# Minibinder mutations against a Janthinobacterium DUF4303 domain-containing protein

Target sequence: MSTAAEFFHAILRAAIDEIKSRNISVYTFAFCHDHAARAVSVCVDTKASSQHSVQESNAVSLEYFMEALADGDLKEASQWPANGGRSLTLADFALLHIARQEIGDVRVNKQFHLQMLRAVMAFQDEIATLSQEPAELLLTCSGVDEEVEYVWSLPQVVQQ

Starting binder sequence: GKSREEMYERFLDALEKVVSGKVKFSKEEKKVLVKLVETFMERISNPVERKRGKELLRKLAKQI

Predicted structure:
Amino acid sequence: MSTAAEFFHAILRAAIDEIKSRNISVYTFAFCHDHAARAVSVCVDTKASSQHSVQESNAVSLEYFMEALADGDLKEASQWPANGGRSLTLADFALLHIARQEIGDVRVNKQFHLQMLRAVMAFQDEIATLSQEPAELLLTCSGVDEEVEYVWSLPQVVQQ
Amino acid sequence: GKSREEMYERFLDALEKVVSGKVKFSKEEKKVLVKLVETFMERISNPVERKRGKELLRKLAKQI
């Protein structure tokens, strides 16, 4: 539906323009559907912010892990491993709710999230310009159940 | 910073209690525990703490 595509393209355009004005390097780009608020926005993270968030969450995990060890409770301990990757917790991202728009009367169905995904893919080259290290750039998009459901990297170009 | 180093000291103290038998785990549980502990070992930046952690992990692995 062109109305949904126009809605998503407008949000992505506004978000990219705002991010360019912030003079940051995007590490993780998220196109987000807030189901409860019936809104769509962009959240982005920097590498430094991601590293900080992982360090903080690993400190929390370590506290629970140590407590479980002291109790001899392996089942509980196994719920608290360290995160060796990047943060995918949207609430911790460096910039939240960029260009946020209420959905209005646009119908939220399976095609809605597919159209969100297609919109991000259509803007991939421009989103890549927001990153100083596009090879590390991670793109994400909401799905039916989660705000970060689809996760992918830009295609790699093989050079000789 | 310093609070993070204090956290890893407490972690290593807790791990030492497991290795010494003050907190008991079965042989099979220790197999799983070694893998979980390894996820935190990669996060230890202090070299003294890292050395202590590797030694404790080695001792724990011997109990398997």

None of these binders was made or assayed, so every structure and binding effect below is a prediction.

## M7L/F40T

Met7, in the binder's first helix, rested against target Ala59, Leu62 and Glu63. Phe40, in its second helix, contacted target Ser61, Leu62, Phe65, Pro81 and Ala82. With leucine and threonine in their places, the model rated binding far less likely, and the starting design was kept.

The mutant could not be placed reliably on the target. Threonine is probably too small and polar to cover the surface that the ring had covered, although M7L may have contributed.

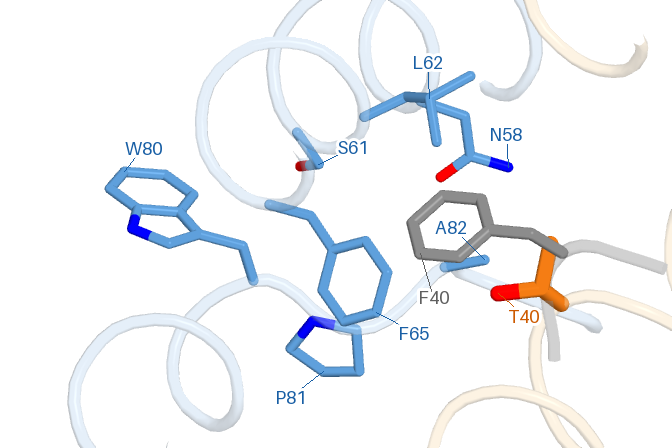
F40T near target Leu62, Phe65 and Pro81, with the old side chain in gray, the new one in orange and target residues in blue. Here and below, any dashes link polar atoms that lie close in one sampled model; the text goes by what most predictions agree on, which may be fewer bonds.

## F40Y/E49Q

Binder Phe40 lay between a target helix and the loop carrying Pro81, while Glu49, in the binder's third helix, had no lasting contact. The predicted effect was positive, and this mutant became the best design so far.

Tyr40 kept the ring's packing and added hydrogen bonds to the backbone of target Ser61, Leu62 and Trp80. Gln49 stayed out of contact, and binder Val23 left target Ala70. The new hydroxyl, anchoring a ring that already fitted, is the likeliest explanation, though the mutations were not tried separately.

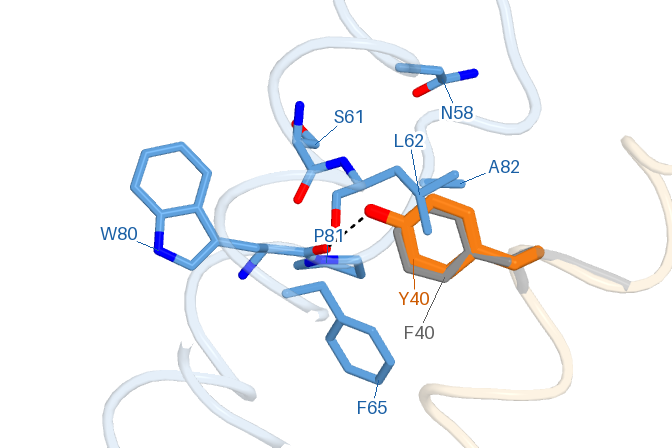
F40Y beside target Ser61, Leu62, Phe65 and Trp80.

## E29Q/Y40V

Glu29, early in the binder's second helix, touched target Leu74, and Tyr40 provided both packing and backbone hydrogen bonds. By the model, the mutant was much less likely to bind than the best design so far, and it was dropped.

No trustworthy complex emerged. Valine has neither tyrosine's reach nor its hydroxyl, which could account for the loss, but removing the charge at position 29 may also have mattered.

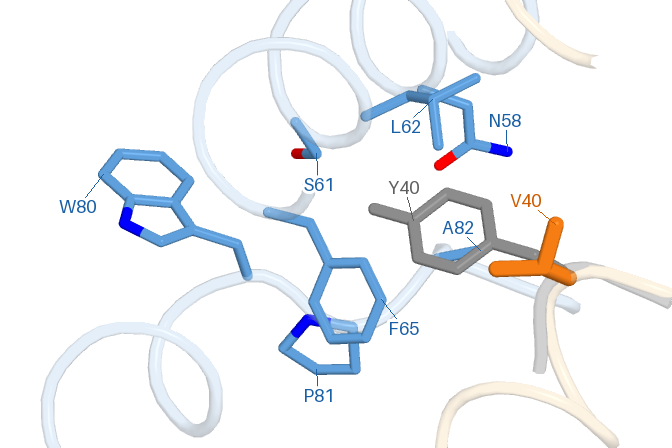
Y40V, laid onto the earlier design's pose, near target Leu62, Phe65 and Trp80.

## E29P/L33M

Binder Glu29 and Leu33, a helical turn apart, both met target Leu74, and Leu33 also reached Phe65 and Leu69. The predicted effect was strongly negative, so neither mutation was kept.

Pro29 still touched Leu74, but Met33 missed Phe65. Binder Val32 lost Leu74, and Thr39 lost its hydrogen bond to the target's Ala82 backbone. New packing of binder Arg4 on target Gln55 and binder Leu36 on target Pro81 did not compensate. Proline may have distorted the helix, and flexible methionine may have fitted less snugly than leucine.

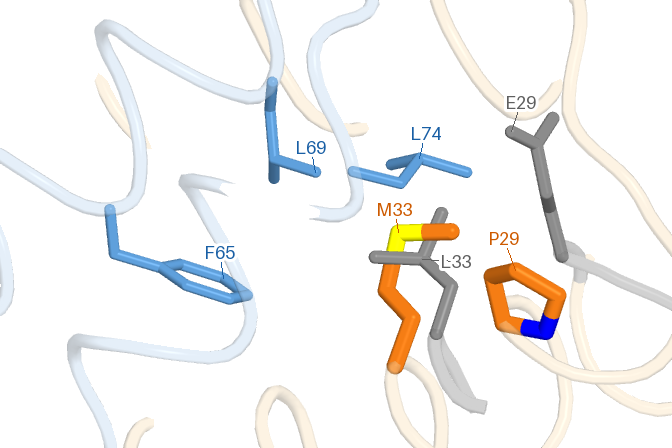
E29P and L33M with target Phe65, Leu69 and Leu74.

## F11H/E29D

Phe11, in the binder's first helix, sat against target Leu62, Phe65 and Met66, while Glu29 leaned on target Leu74. Binding became far less likely in the model, and the mutant was set aside.

Its position on the target was uncertain. Histidine retains a ring but brings polar nitrogens to an oily patch, a probable mismatch. Aspartate keeps glutamate's charge but is shorter and less suited to helices.

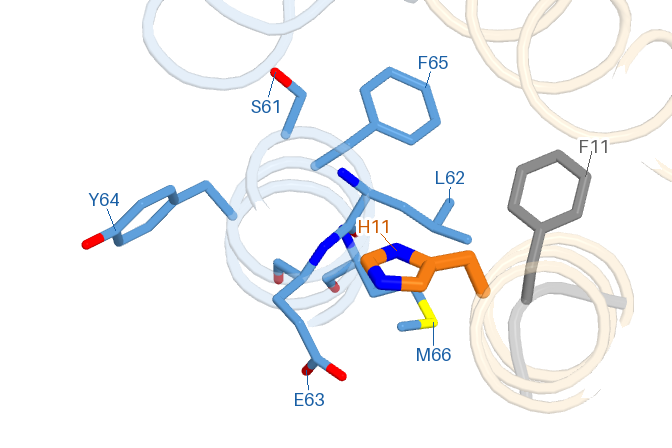
F11H, laid onto the earlier design's pose, near target Leu62, Phe65 and Met66.

## V32T/L33P

Neighbors Val32 and Leu33 in the binder's second helix shared target Leu74, with Leu33 extending to Phe65 and Leu69. This pair had a large negative effect on predicted binding and was not carried forward.

Thr32 touched target Ser78 instead, Pro33 retained only Leu74, and the hydrogen bond from binder Thr39 disappeared. Proline cannot donate the backbone hydrogen bond that a helix needs, so it plausibly bent the helix as well as removing hydrophobic bulk.

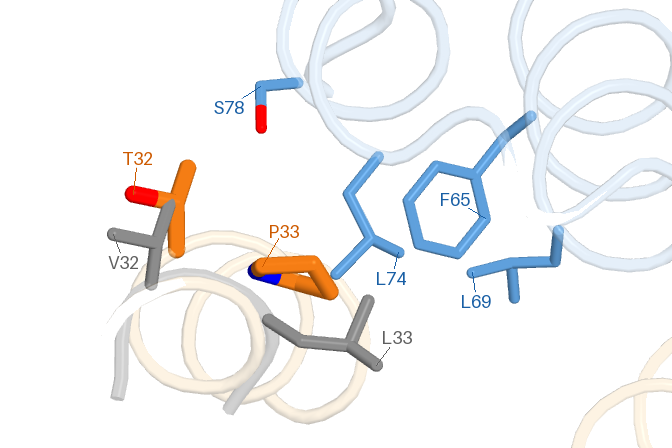
V32T and L33P with target Phe65, Leu69, Leu74 and Ser78.

## F11W/T39G

Binder Phe11 covered target Leu62, Phe65 and Met66. Thr39, in the second helix, packed against target Pro81 and Ala82 and hydrogen-bonded to the Ala82 backbone. The model judged the mutant less likely to bind, leaving the best design so far unchanged.

Trp11 kept the same partners, but Gly39 only grazed Ala82, and binder Leu33 lost target Phe65. The larger ring seemed to be accommodated. The cost may have come from glycine, which gives up side-chain contacts and loosens helices, though crowding by tryptophan was not excluded.

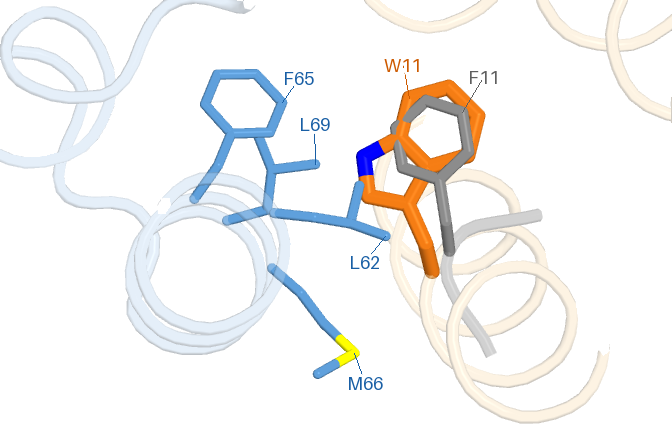
F11W against target Leu62, Phe65, Met66 and Leu69.

## E29R/L33P

Binder Glu29 contacted target Leu74, next to where Leu33 spanned target Phe65, Leu69 and Leu74. The predicted effect was heavily negative, and both mutations were discarded.

The model found no convincing binding arrangement. This repeat of L33P fitted the idea that proline disrupts the second helix, but its effect could not be separated from the charge reversal at position 29.

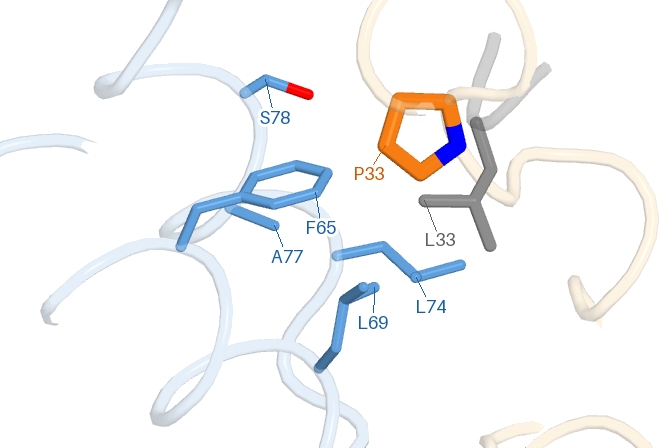
L33P near target Phe65, Leu69 and Leu74.

## M7F/V37T

Binder Met7 lay along target Ala59, Leu62 and Glu63, and Val37, in the second helix, met target Phe65. According to the model, this mutant was far less likely to bind, and it went no further.

Phe7 contacted only Glu63, and Thr37 hardly reached Phe65. Binder Leu33 also lost Phe65, and the hydrogen bonds from binder Thr39 and Tyr40 to target Ala82 and Ser61, respectively, broke. A rigid ring may not follow the surface as methionine does, while threonine brings a hydroxyl to a nonpolar site.

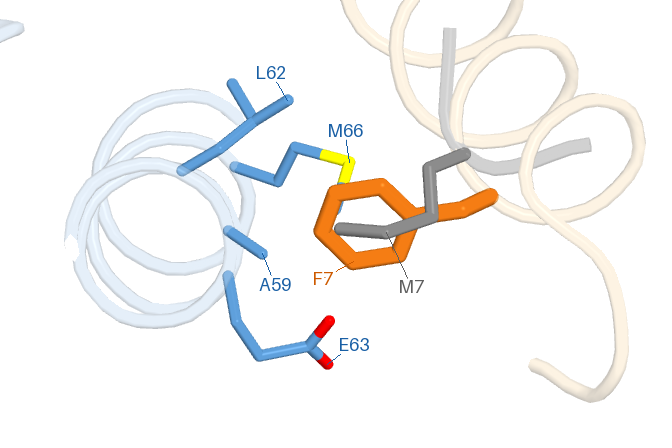
M7F beside target Ala59, Leu62, Glu63 and Met66.

## F11L/Y40M

Binder Phe11 and Tyr40 both pressed on target Leu62 and Phe65 from different helices, and Tyr40 also bonded to the target backbone. Replacing both had a strongly negative predicted effect, so the aromatic residues stayed.

No dependable pose was obtained. Leucine and methionine are hydrophobic, which suggests that this patch also needs the broad, flat shape of a ring, the tyrosine hydroxyl, or both.

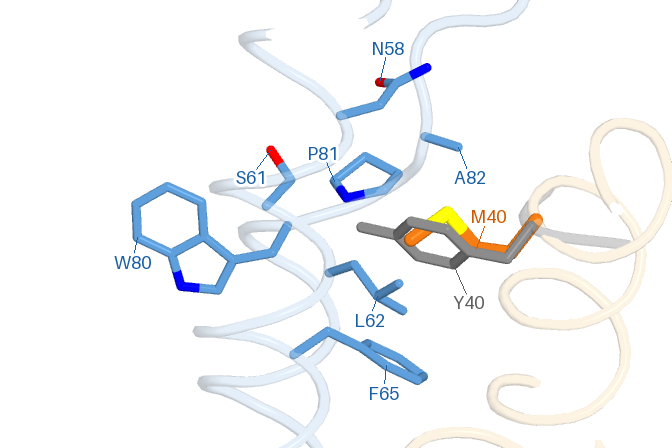
Y40M near target Ser61, Leu62, Phe65 and Trp80.

## L36S/Y40F

Leu36, midway along the binder's second helix, touched target Phe65 and Ser78, a turn away from Tyr40 and its hydrogen bonds. The model made this mutant much less likely to bind, and it was not retained.

Ser36 kept only Phe65. Phe40 lacked the hydrogen bonds and missed target Pro81, and binder Thr39 lost its bond too, although Val23 regained target Ala70. Restoring phenylalanine probably surrendered the earlier gain, and small, polar serine likely thinned the packing further.

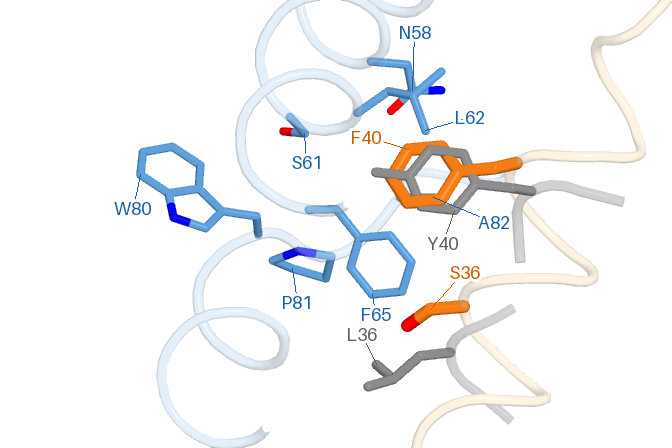
Y40F and L36S with target Ser61, Leu62, Phe65 and Pro81.

## F25M/R43I

Phe25, in the loop between the binder's first and second helices, contacted target Leu69, Gly72 and Leu74. Arg43, late in the second helix, only brushed target Asn58, Ala82, Asn83 and Gly84. Predicted binding became far less likely, and the pair was abandoned.

Met25 held only Leu74. Ile43 packed against Asn58 and Ala82, while binder Leu36 gained target Pro81 and binder Val37 lost target Phe65. The added packing apparently could not replace the ring at position 25, and isoleucine may itself suit this polar rim poorly.

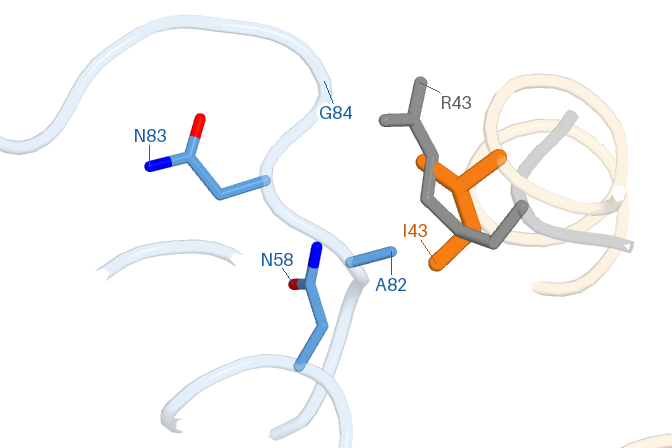
R43I beside target Asn58, Ala82, Asn83 and Gly84.

## R10K/E29L

Arg10, in the binder's first helix, formed a salt bridge with target Glu63 and lay against Met66, while binder Glu29 touched target Leu74. The predicted effect was large and negative, so the best design so far stood.

The complex could not be modelled with confidence. Lysine preserves the charge but may not reproduce arginine's reach and bonding geometry. Leucine might seem a natural partner for Leu74, and the earlier contacts do not reveal which mutation was responsible.

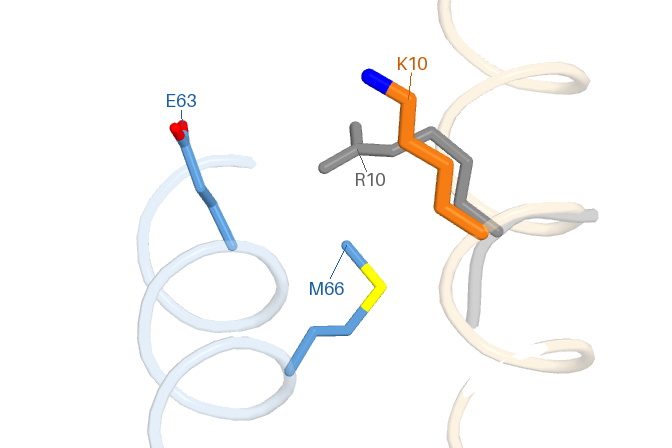
R10K near target Glu63 and Met66.

## R4S/E29R

Arg4, near the start of the binder's first helix, made only glancing contact with target Gln55, and Glu29 rested on target Leu74. By the model, the mutant was far less likely to bind, and it was dropped.

Ser4 had no persistent contact, Arg29 still met Leu74, and binder Leu33 lost target Phe65. These modest changes do not explain so large a decline. Altered charge is one possibility, since target Glu56 and Asp73 lie close in sequence to these sites.

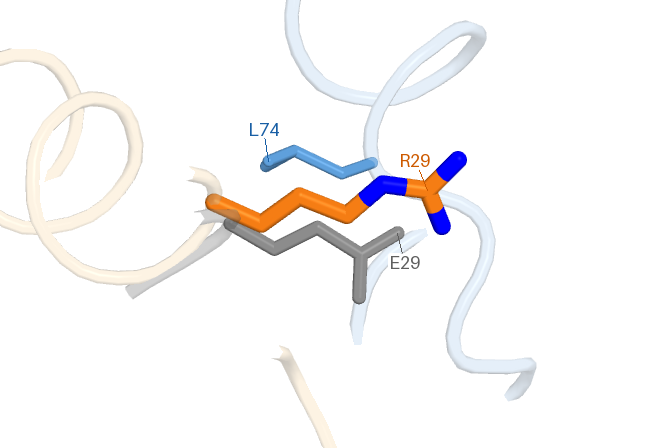
E29R next to target Leu74.

## A14Y/L33K

Ala14, in the binder's first helix, just reached target Leu69, which binder Leu33 covered along with Phe65 and Leu74. The mutations had a sharply negative predicted effect and were left behind.

No reliable placement was found. Lysine would put a charge against a hydrophobic patch, and tyrosine may have been too bulky for the space that alanine occupied.

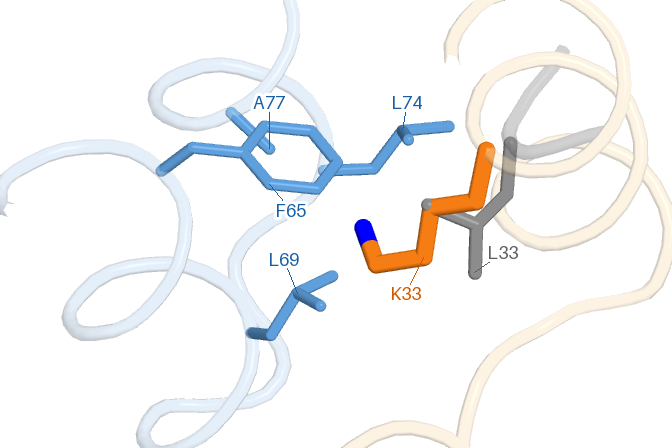
L33K, laid onto the earlier design's pose, near target Phe65, Leu69 and Leu74.

## M41I/R43Q

Met41, in the binder's second helix, had no regular contact with the target, and Arg43 skimmed target Asn58, Ala82, Asn83 and Gly84. The model rated this mutant more likely to bind, making it the best design so far.

Ile41 remained off the interface, and Gln43 lightly touched target Val54, Asn58, Asn83 and Gly84. Binder Arg4 gained a hydrogen bond to the target's Gln55 backbone and binder Leu36 reached Pro81, while the Leu33 contact with target Phe65 and the Thr39 hydrogen bond were lost. Direct contacts do not explain the gain. Neutral glutamine may suit the polar rim, or isoleucine may have adjusted the binder's internal packing.

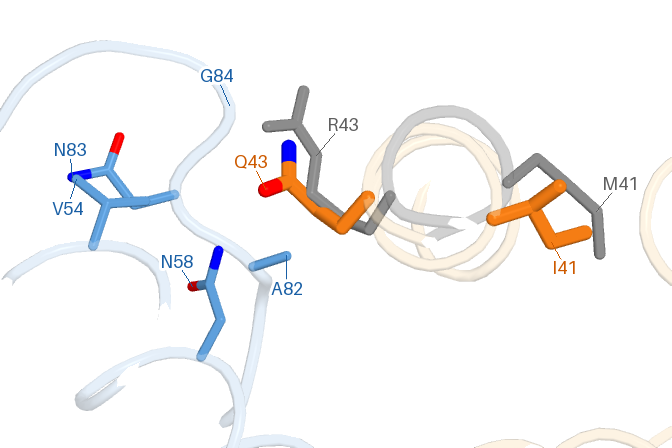
R43Q and M41I with target Val54, Asn58, Asn83 and Gly84.

## R10Y/V37Q

Binder Arg10 paired with target Glu63 and touched Met66, while Val37 sat against target Phe65. Relative to the M41I/R43Q mutant, the predicted effect was strongly negative, and neither change was adopted.

Tyr10 kept Met66 but could not form the salt bridge, and Gln37 still contacted Phe65. Binder Val23 and Tyr40 picked up target Ala70 and Asn58, respectively, while binder Leu36 lost Pro81. The missing charge pair and a polar amide beside Phe65 were both plausible costs.

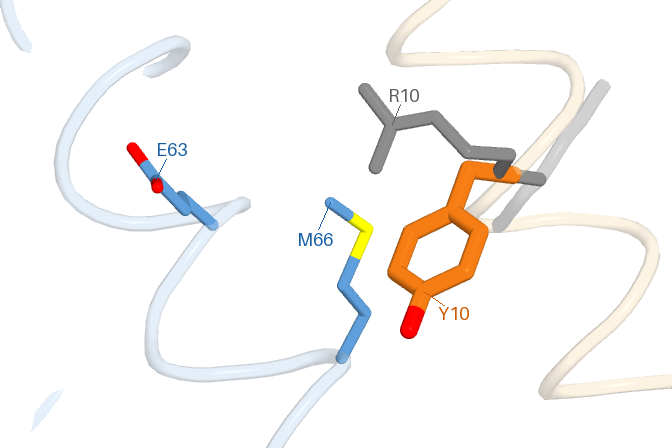
R10Y beside target Glu63 and Met66.

## F11M/L36A

Binder Phe11 contacted target Leu62, Phe65 and Met66, and Leu36 bridged target Phe65, Ser78 and Pro81. In the model, binding was much less likely, so the mutant was rejected.

Met11 missed Phe65, and Ala36 kept only that residue. The binder's Arg4 hydrogen bond and Arg10 salt bridge vanished, and its Met7 traded target Ala59 for Glu63. Shrinking these central side chains probably let the first helix shift.

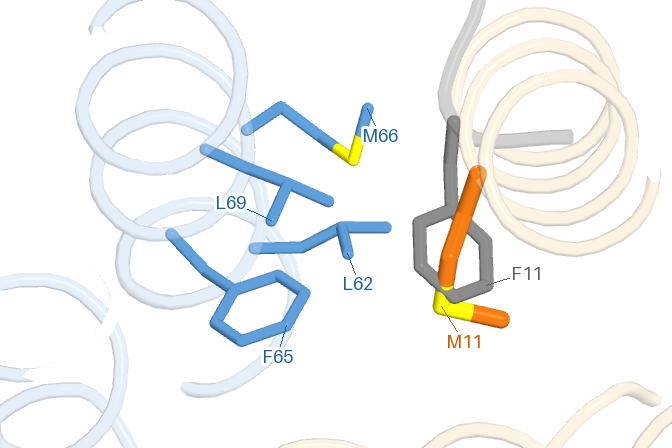
F11M with target Leu62, Phe65, Met66 and Leu69.

## R10Y/L36K

Binder Arg10 supplied the salt bridge to target Glu63, and Leu36 filled the space by target Phe65, Ser78 and Pro81. The predicted effect was very negative, and the best design so far was kept.

The model gave no credible pose. The mutant removed a charge that had a partner and added one at a largely nonpolar site, and either could have been costly.

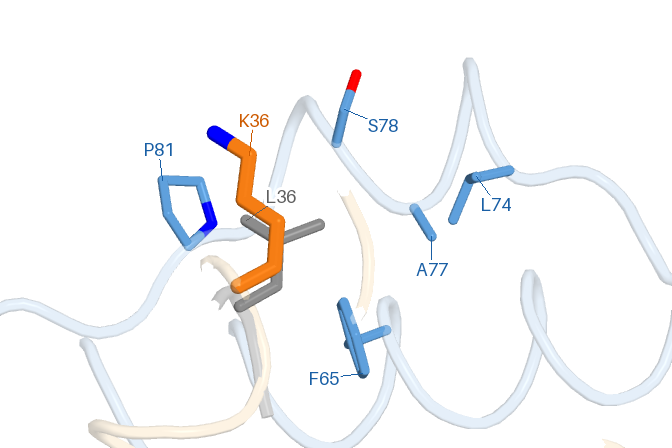
L36K near target Phe65, Ser78 and Pro81.

## Final design

The best design overall carried F40Y/M41I/R43Q/E49Q. By the model, it was far more likely to bind than the starting design, and its interface was predicted with confidence.

Final binder sequence: GKSREEMYERFLDALEKVVSGKVKFSKEEKKVLVKLVETYIEQISNPVQRKRGKELLRKLAKQI

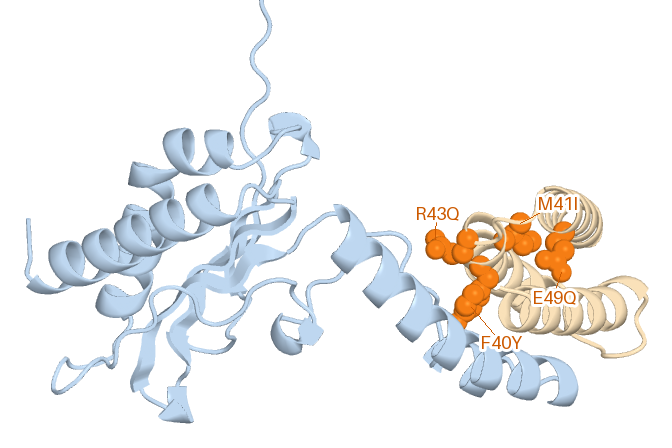
The whole final complex, with the target in pale blue, the binder in pale orange and the side chains that differ from the start as orange spheres.

## What the predictions favor

The predictions favor covering the target's hydrophobic strip of Leu62, Phe65, Met66, Leu69 and Leu74. Because mutations came in pairs, individual preferences are inferred. Binder position 40 appears best served by tyrosine, which packs while hydrogen-bonding to the backbone of target Ser61, Leu62 and Trp80. Positions 11 and 25 favor aromatic rings. Binder Met7, Tyr8, Val32, Leu33, Leu36 and Val37 complete the packing, with close-fitting nonpolar side chains preferred at 7, 33, 36 and 37.

At the edges, the predictions favor binder Arg10 opposite target Glu63, and binder Arg4, which in the final design bonded to the Gln55 backbone and formed a salt bridge with target Glu56. Binder Thr39 belongs against target Ala82, and Ile41 with Gln43 was favorable as a pair. Glu29 is worth keeping, since every mutant replacing it fared much worse, although its contact with target Leu74 does not explain why.

The predictions argue against proline or glycine in the binder's second helix, polar or charged groups facing the hydrophobic strip, and smaller side chains at positions 11, 36 and 40.